Mutating a minibinder against a phosphate-binding protein

The target is the phosphate ABC transporter substrate-binding protein from a Gammaproteobacteria bacterium.

Target sequence: MKKLRRNIVLMLGLWLGSISVQAGTVVVVNASNTAEISTSDIRNIFLAKTKTFSNGDPVIPVNKPIDDSVRSLFEQNILNKSAAQLKSYWSKLVFTGKAVPPRESETDEDVLKAIRKDPRAIGYIDEANLDETVRVAISF

Starting binder: DDDDEDDDYDFDDYQDLGEEFLDGFSRFSKKNPDASQEEYKEAQKVFRRAFRREVRRRMAAAQ

Predicted structure:
């Protein structure tokens, strides 16, 4: 009885550990881009508060479509803003001419294509779609 | 066209319209994946102008 109970606890522990290992989401840049990129840098870039990487190089942020689940995670976990807050934020900036929202790419492959084509680009994708043409800045 | 200072009245009253124009711009971006960054910025100016024109039309109609 005690020996069987101990074995069940060990199996549950291993099972829970396996469940916590899942594909994540990542912010990516061109593999040639060596700039230091913090979460704060990414937030400021995607809110148009800065127009450059930390090394002074120009940056082009690339969003996913508004209905994309990876975008929802990025907005929640990196930008710390709801979709409604971001709509209000961007509508005011567009109205006043202060900034433009990031352009959108439909799929993770389209994000990767944009980054391969333009070393200034920064985007986010599902980690499962990583390839060697991009570098991970952060996971989220 | 480029006079940004005179058109910043009462934005909070037209936020629903601003959101409609953002949705239209998102559709532009989706339909034009090969647009250059310069073309993307020019489209933004066109959308902003259309938005400001619609705000002025609503203000005039409310009199």
């Amino acid at each position: 009885m005690k020996k069987l109970r101990r074995n069940i606890v060990l199996m549950l522990g291993l099972w829970l550990g396996s469940i916590s290992v899942q594909a994540g989401t990542v912010v990516v840049v061109n593999a040639s881009n060596t700039a230091e990129i913090s979460t704060s840098d990414i937030r400021n870039i995607f809110l148009a508060k800065t127009k450059t990487f930390s090394n002074g190089d120009p940056v082009i942020p690339v969003n996913k479509p508004i209905d994309d689940s990876v975008r929802s995670l990025f907005e929640q976990n990196i930008l710390n803003k709801s979709a409604a807050q971001l709509k209000s934020y961007w509508s005011k900036l567009v109205f006043t001419g202060k900034a433009v929202p990031p352009r959108e790419s439909e799929t993770d492959e389209d994000v990767l294509k944009a980054i391969r084509k333009d070393p200034r680009a920064i985007g986010y994708i599902d980690e499962a779609n990583l390839d060697e043409t991009v570098r991970v800045a952060i996971s989220f | 066209d480029d006079d940004d200072e005179d058109d910043d009245y009462d934005f909070d009253d037209y936020q629903d319209l601003g959101e409609e124009f953002l949705d239209g711009f998102s559709r532009f971006s989706k339909k034009n994946p090969d647009a250059s960054q310069e073309e993307y910025k020019e489209a933004q100016k066109v959308f902003r102008r259309a938005f400001r024109r619609e705000v002025r039309r609503r203000m005039a109609a409310a009199q």

All structures and binding outcomes here are computed predictions, and none comes from an assay.

1. Are the binder mutations F11->H, K30->R and Y40->H, on residues touching target K92 and F95, E106, and R103 respectively, likely to strengthen binding? Yes, the predicted gain is large, and this mutant becomes the current lead. H11 hydrogen-bonds to target S88, H40 hydrogen-bonds to R103, and R30 forms salt bridges with E104 and E106. Arginine's broad charged tip plausibly suits that acidic pair, but no single mutation can take the credit.

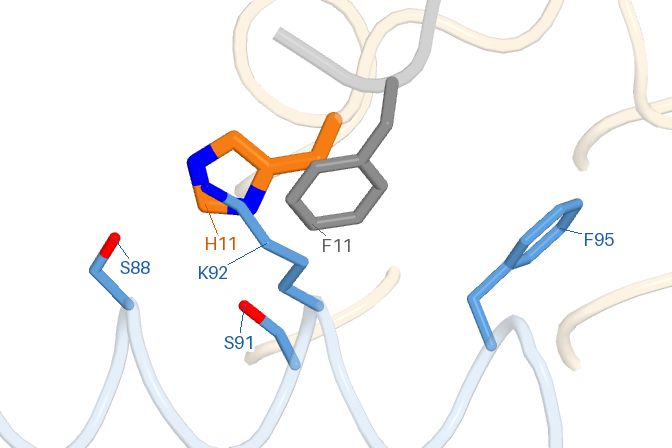
F11->H near target S88, S91, K92 and F95, with the old side chain gray, the new one orange and target residues blue. These views use one predicted model apiece and draw its polar contacts as dashes; the text follows the consensus of the predictions, so the two can differ.

2. I'm tempted to drop S29->N from the panel, given that this helix 1 serine hydrogen-bonds to the backbone of target E104. Would I miss a better binder? No, drop it; predicted binding declines. N29 only grazes E104, and binder R30 loses target E106. The larger amide probably cannot sit where the small hydroxyl does.

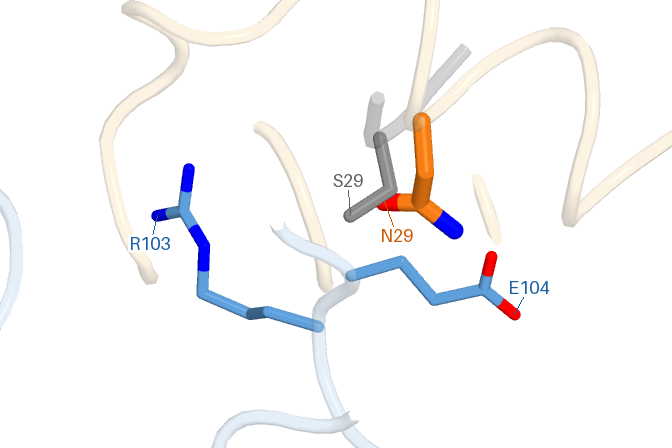
S29->N beside target R103 and E104.

3. Could you advise whether S36->A, at a loop residue that only brushes target R103 and K117, weakens or strengthens the grip? It weakens it in the model. A36 has no lasting contact, and binder D34 loses its salt bridge to target K113. The effect may be indirect, since a serine just before a helix can cap it and steady the adjoining loop.

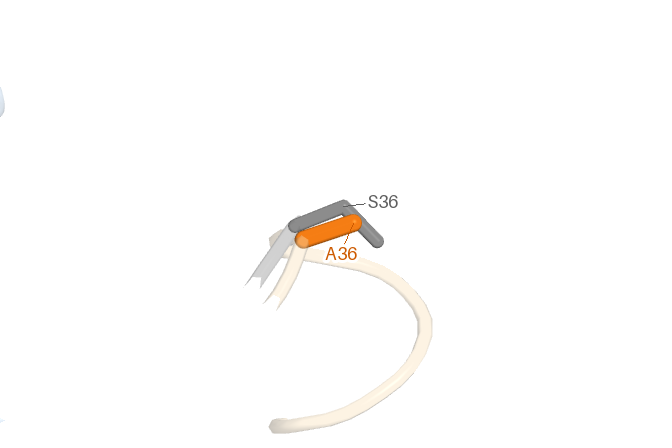
S36->A, with no target residue close enough to draw.

4. Is A35->E, at a loop alanine making only glancing contact with target R103 and K117, likely to strengthen binding? Yes, likely, and this mutant is now the current lead. E35 rests against R103 and hydrogen-bonds to it through the backbone. An acid may suit these basic surroundings, although no salt bridge appears.

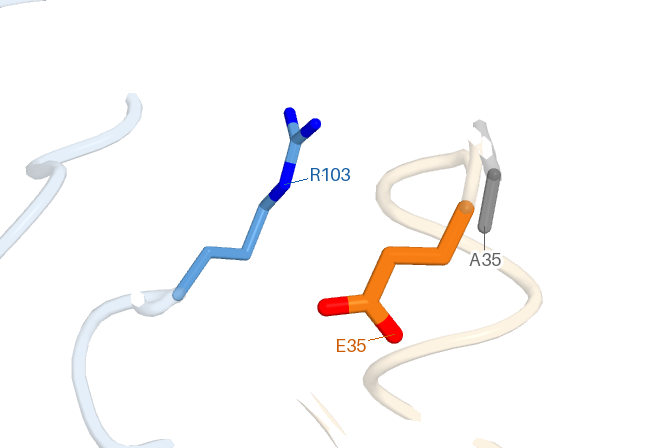
A35->E beside target R103.

5. Would I miss a better binder by skipping F21->W, L22->V and F25->Y, where helix 1 meets target F95, K87 and W90, and P101 respectively? No, predicted binding falls sharply. The model cannot place this mutant reliably, so there are no new contacts to read. Reshaping three hydrophobic residues at once may spoil the fit.

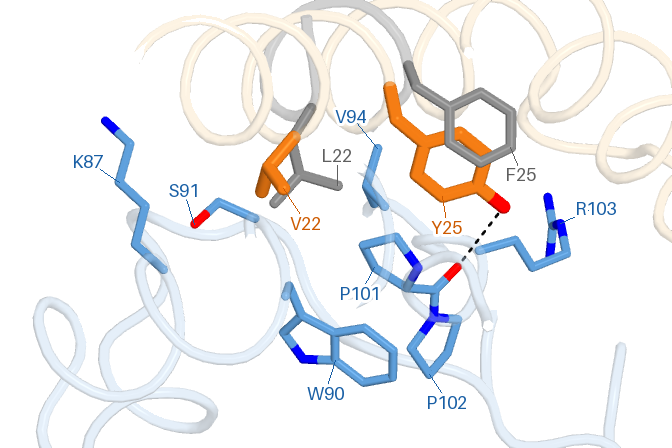
L22->V and F25->Y near target K87, W90, V94 and P101.

6. Does S26->L, replacing a helix 1 hydrogen bond to target E104, loosen or tighten the grip? Neither; the predicted grip is essentially unchanged, and the current lead stays. L26 lies against target P101 and E104, so added nonpolar contact perhaps offsets the lost bond.

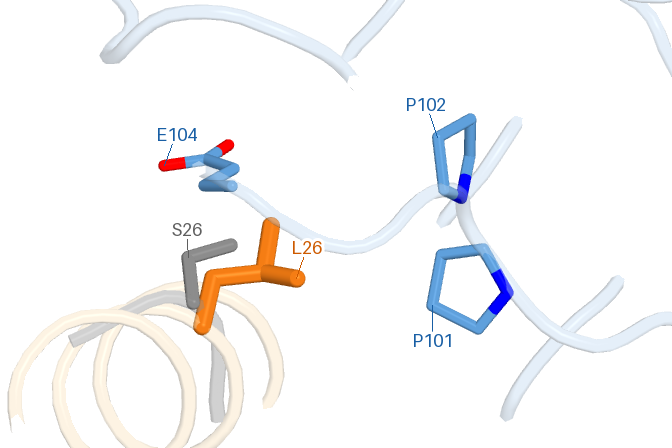
S26->L near target P101, P102 and E104.

7. Y9 hydrogen-bonds to the backbone of target F95, E19 touches target K87, and F51 lies against F95. Are Y9->K, E19->D and F51->L likely to strengthen binding? No, they probably weaken it greatly. K9 makes no stable contact, while D19 adds a hydrogen bond to target S91 and L51 still reaches F95. Binder F21 loses F95, however. Removing two aromatic rings near F95 may be costly, though the mutations are not separated.

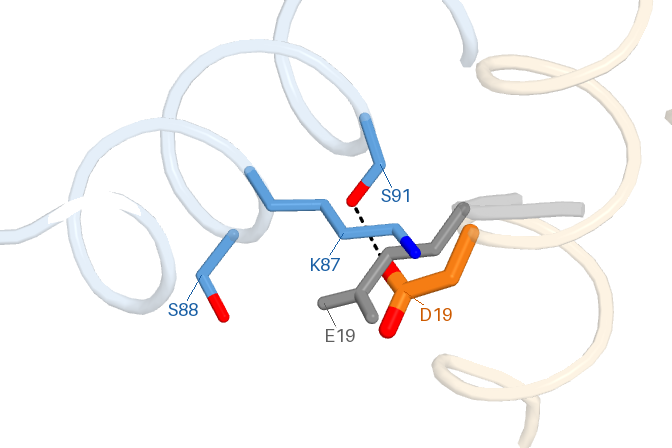
E19->D near target K87, S88 and S91.

8. I'm inclined to leave out F21->W on its own, at the helix 1 ring that meets target F95. Would that overlook a better binder? No, modelled binding drops steeply. No dependable bound arrangement emerges, perhaps because tryptophan is too bulky here. This mutation alone could account for the result of mutant 5.

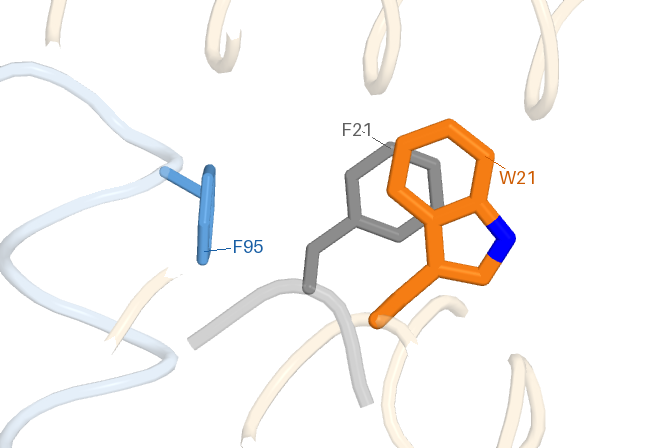
F21->W near target F95, with the mutant laid onto the earlier design's pose.

9. Could you tell me how L22->A, at the leucine resting against target K87 and W90, affects the grip? It is predicted to weaken it greatly. A22 touches target F95 instead, and binder Y9 and H11 lose their hydrogen bonds to F95 and S91. Leucine probably fills space beside W90 that a methyl group cannot, helping to seat helix 1.

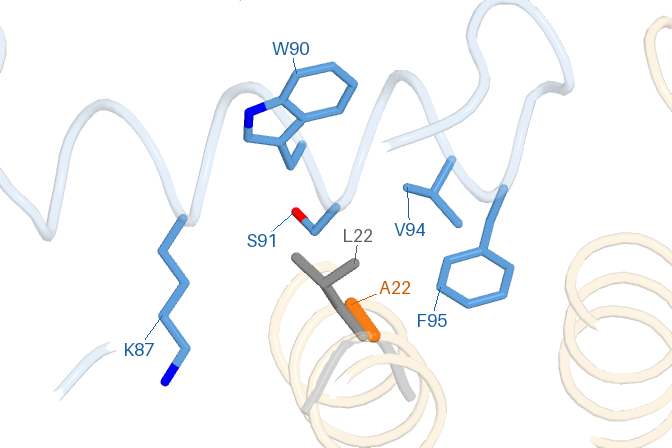
L22->A near target K87, W90, S91 and F95.

10. Is H11->F, at a histidine that hydrogen-bonds to target S91 and touches K92 and T96, likely to strengthen binding? Yes, likely, and this mutant becomes the current lead. The restored phenylalanine touches all three residues without the hydrogen bonds, and binder F47 gains contact with target F95. Nonpolar packing seems more valuable here, which suggests that mutant 1 owed its gain to R30, H40 or both.

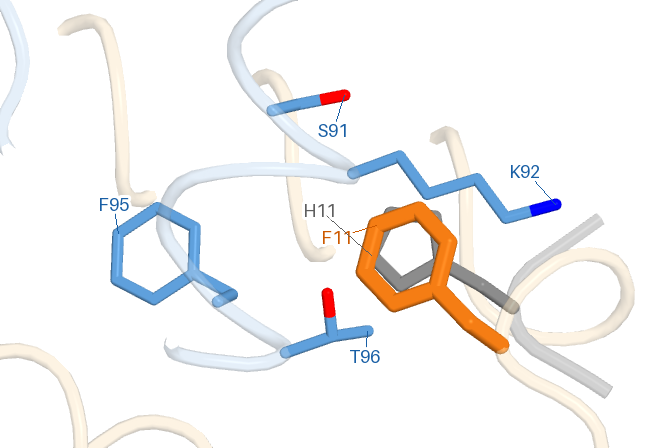
H11->F near target S91, K92, F95 and T96.

11. Would dropping F51->M, at the helix 2 ring against target F95, mean missing a better binder? No, expected binding is far weaker. M51 reaches target V94 and F95, but binder F21 loses F95 and binder Q44 loses a hydrogen bond to V94. A rigid ring may brace these neighbours better than a flexible chain does.

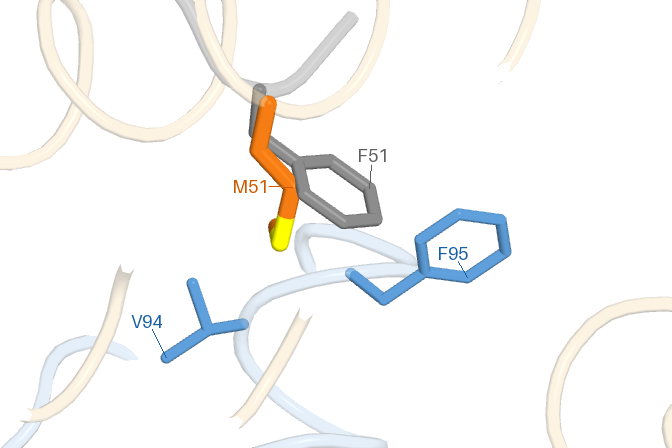
F51->M beside target V94 and F95.

12. Does Q37->V, where the start of helix 2 touches target I60, weaken or strengthen the grip? It weakens the computed grip. V37 keeps I60, although binder F47 loses target F95. The local contacts offer little explanation; valine's poorer fit in helices may contribute.

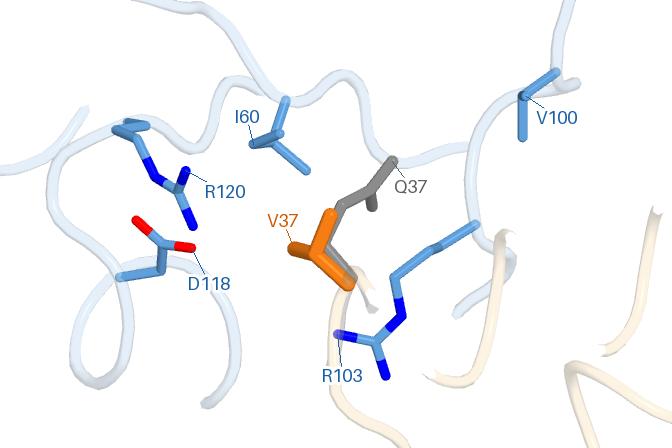
Q37->V near target I60, V100, R103 and R120.

13. D8 has no steady target contact, Y9 skims target F95, and G18 skims target S91 and F95. Are D8->G, Y9->L and G18->A likely to strengthen binding? No, they probably weaken it considerably. G8 stays out of contact, L9 meets F95 and A18 meets S91, but the binder shifts and its D12 loses a salt bridge to target K92. The added methyl at position 18 may crowd the interface, though it is not tested alone.

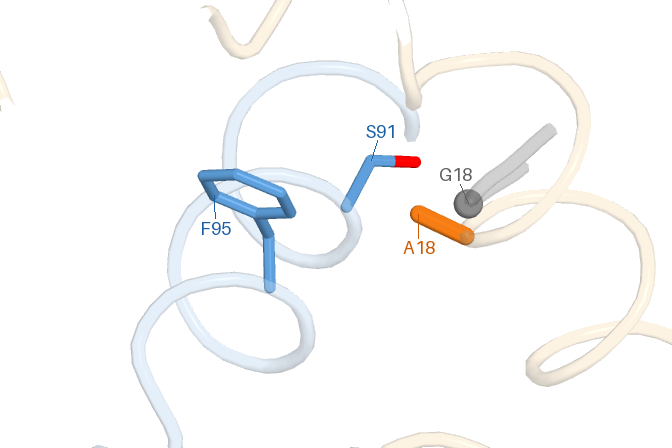
G18->A beside target S91 and F95.

14. I'm tempted to omit Q44->Y, R48->E and F51->P, all in helix 2. Q44 hydrogen-bonds to the backbone of target V94 and A99, R48 touches target V94, F95 and G97, and F51 touches F95. Would I miss a better binder? No, predicted binding declines sharply. The binder moves, Y44 retains only target V100, and E48 and P51 lose contact. Proline may also distort the helix, but the blame cannot be divided.

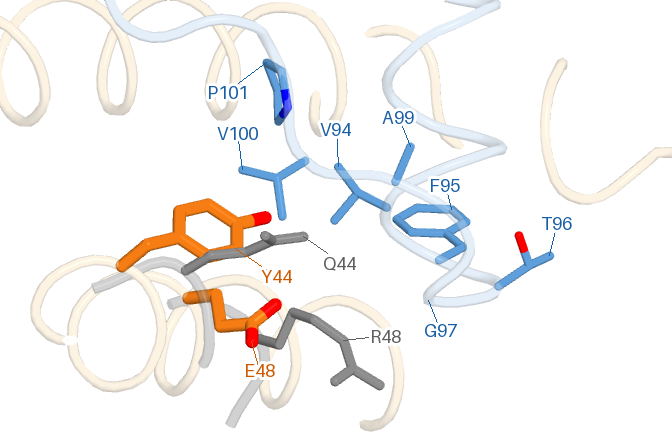
Q44->Y and R48->E near target V94, F95, G97, A99 and V100.

15. R30 touches target P65, E104 and E106, forming a salt bridge with E104. Could you advise which way R30->W moves the grip? It weakens it, by prediction. W30 keeps P65 and E104 but loses E106 and the salt bridge, suggesting that this acidic patch prefers positive charge to bulk.

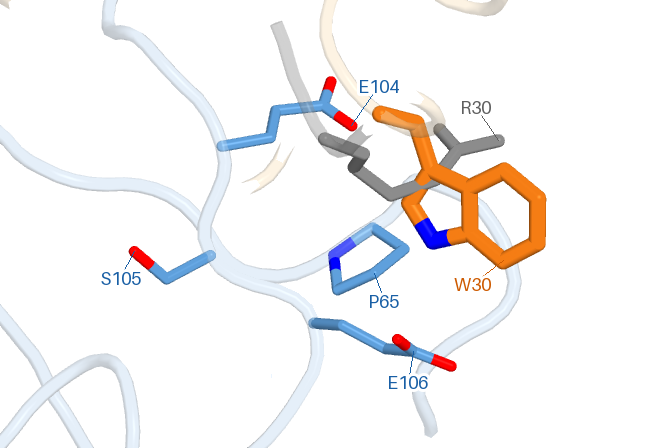
R30->W near target P65, E104 and E106.

16. Is S29->K, at the serine bonded to the backbone of target E104, likely to strengthen binding? No, it probably weakens it a great deal. K29 forms a salt bridge with E104 and a hydrogen bond to the backbone of target P102, yet binder S26 and R30 lose contacts with E104. As with asparagine, a larger side chain seems to disturb its neighbours.

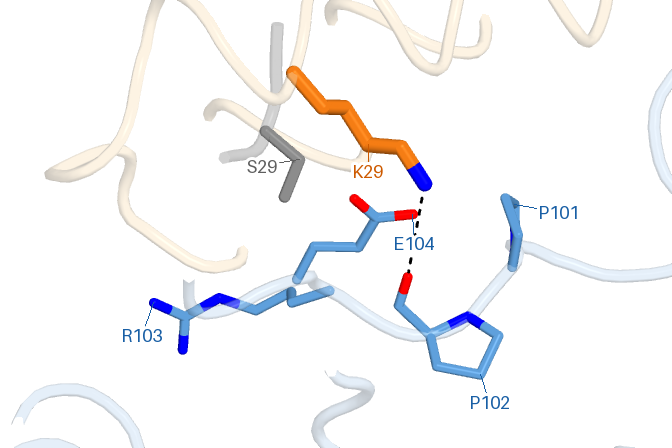
S29->K near target P102, R103 and E104.

17. F11 touches target S91, K92 and T96, while S29 and H40 hydrogen-bond to the backbone of target E104 and P101 respectively. Would skipping F11->H, S29->R and H40->W cost me a better binder? No, predicted binding is much poorer. H11 bonds to S91, R29 bonds to target P102, and W40 spreads over target V100 to R103, but binder R30 loses its E104 salt bridge. Earlier mutants cast suspicion on H11 and a long residue at 29; W40's own effect is unknown.

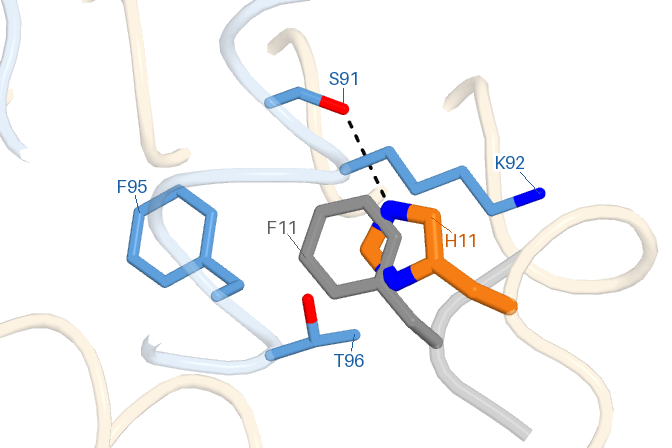
F11->H near target S91, K92, F95 and T96.

18. D23 forms a salt bridge with target K87, F25 rests against target P101, and the backbone of D34 bonds to target K117. Do D23->Y, F25->L and D34->Y weaken or strengthen the grip? They weaken the modelled grip severely. No trustworthy complex is predicted, so the cause is uncertain, although removing two acids near target lysines could contribute.

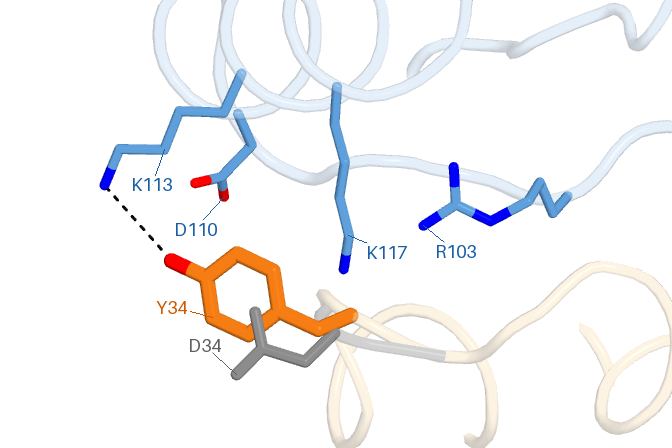
D34->Y near target R103, K113 and K117.

19. Is F51->N, replacing the ring against target F95 with an amide, likely to strengthen binding? No, a large loss is predicted. N51 hardly reaches F95. Together with the methionine result, this suggests that position 51 needs an aromatic ring's size and shape.

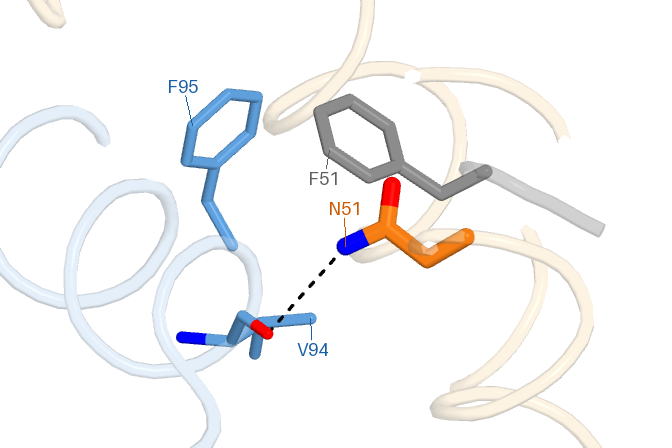
F51->N beside target V94 and F95.

The best design overall is mutant 10, which carries K30->R, A35->E and Y40->H and is predicted to bind far better than the starting binder.

Final binder: DDDDEDDDYDFDDYQDLGEEFLDGFSRFSRKNPDESQEEHKEAQKVFRRAFRREVRRRMAAAQ

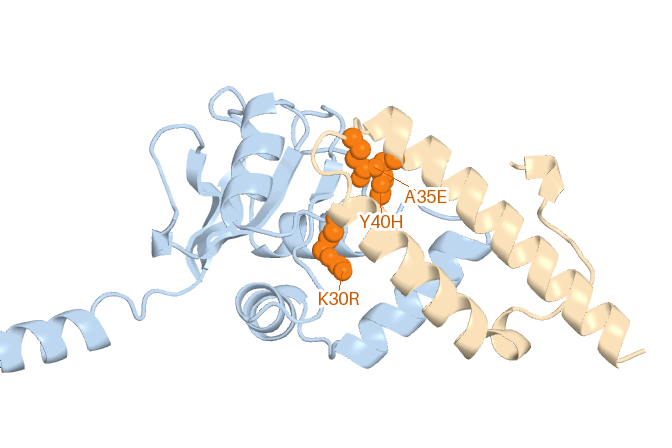
The final complex, with the target pale blue, the binder pale orange and side chains that differ from the start as orange spheres.

What does this target want from a binder? The predictions favor phenylalanines at binder positions 21 and 51 against target F95, leucine at 22 against target W90, and phenylalanine over histidine at 11. Along target P101 to E106, they favor a small serine at binder position 29, arginine at 30 and glutamate at 35, while 26 accepts serine or leucine. Binder S36 and Q37 are also preferred to the alternatives tried. Binder D23, F25, H40, Q44 and R48 make modelled contacts worth preserving, though none is tested alone.

The predictions disfavor enlarging binder residues 21 or 29, shrinking 22, and removing the ring at 51 or the charge at 30. A new hydrogen bond or salt bridge is not enough in these models when neighbouring contacts are lost.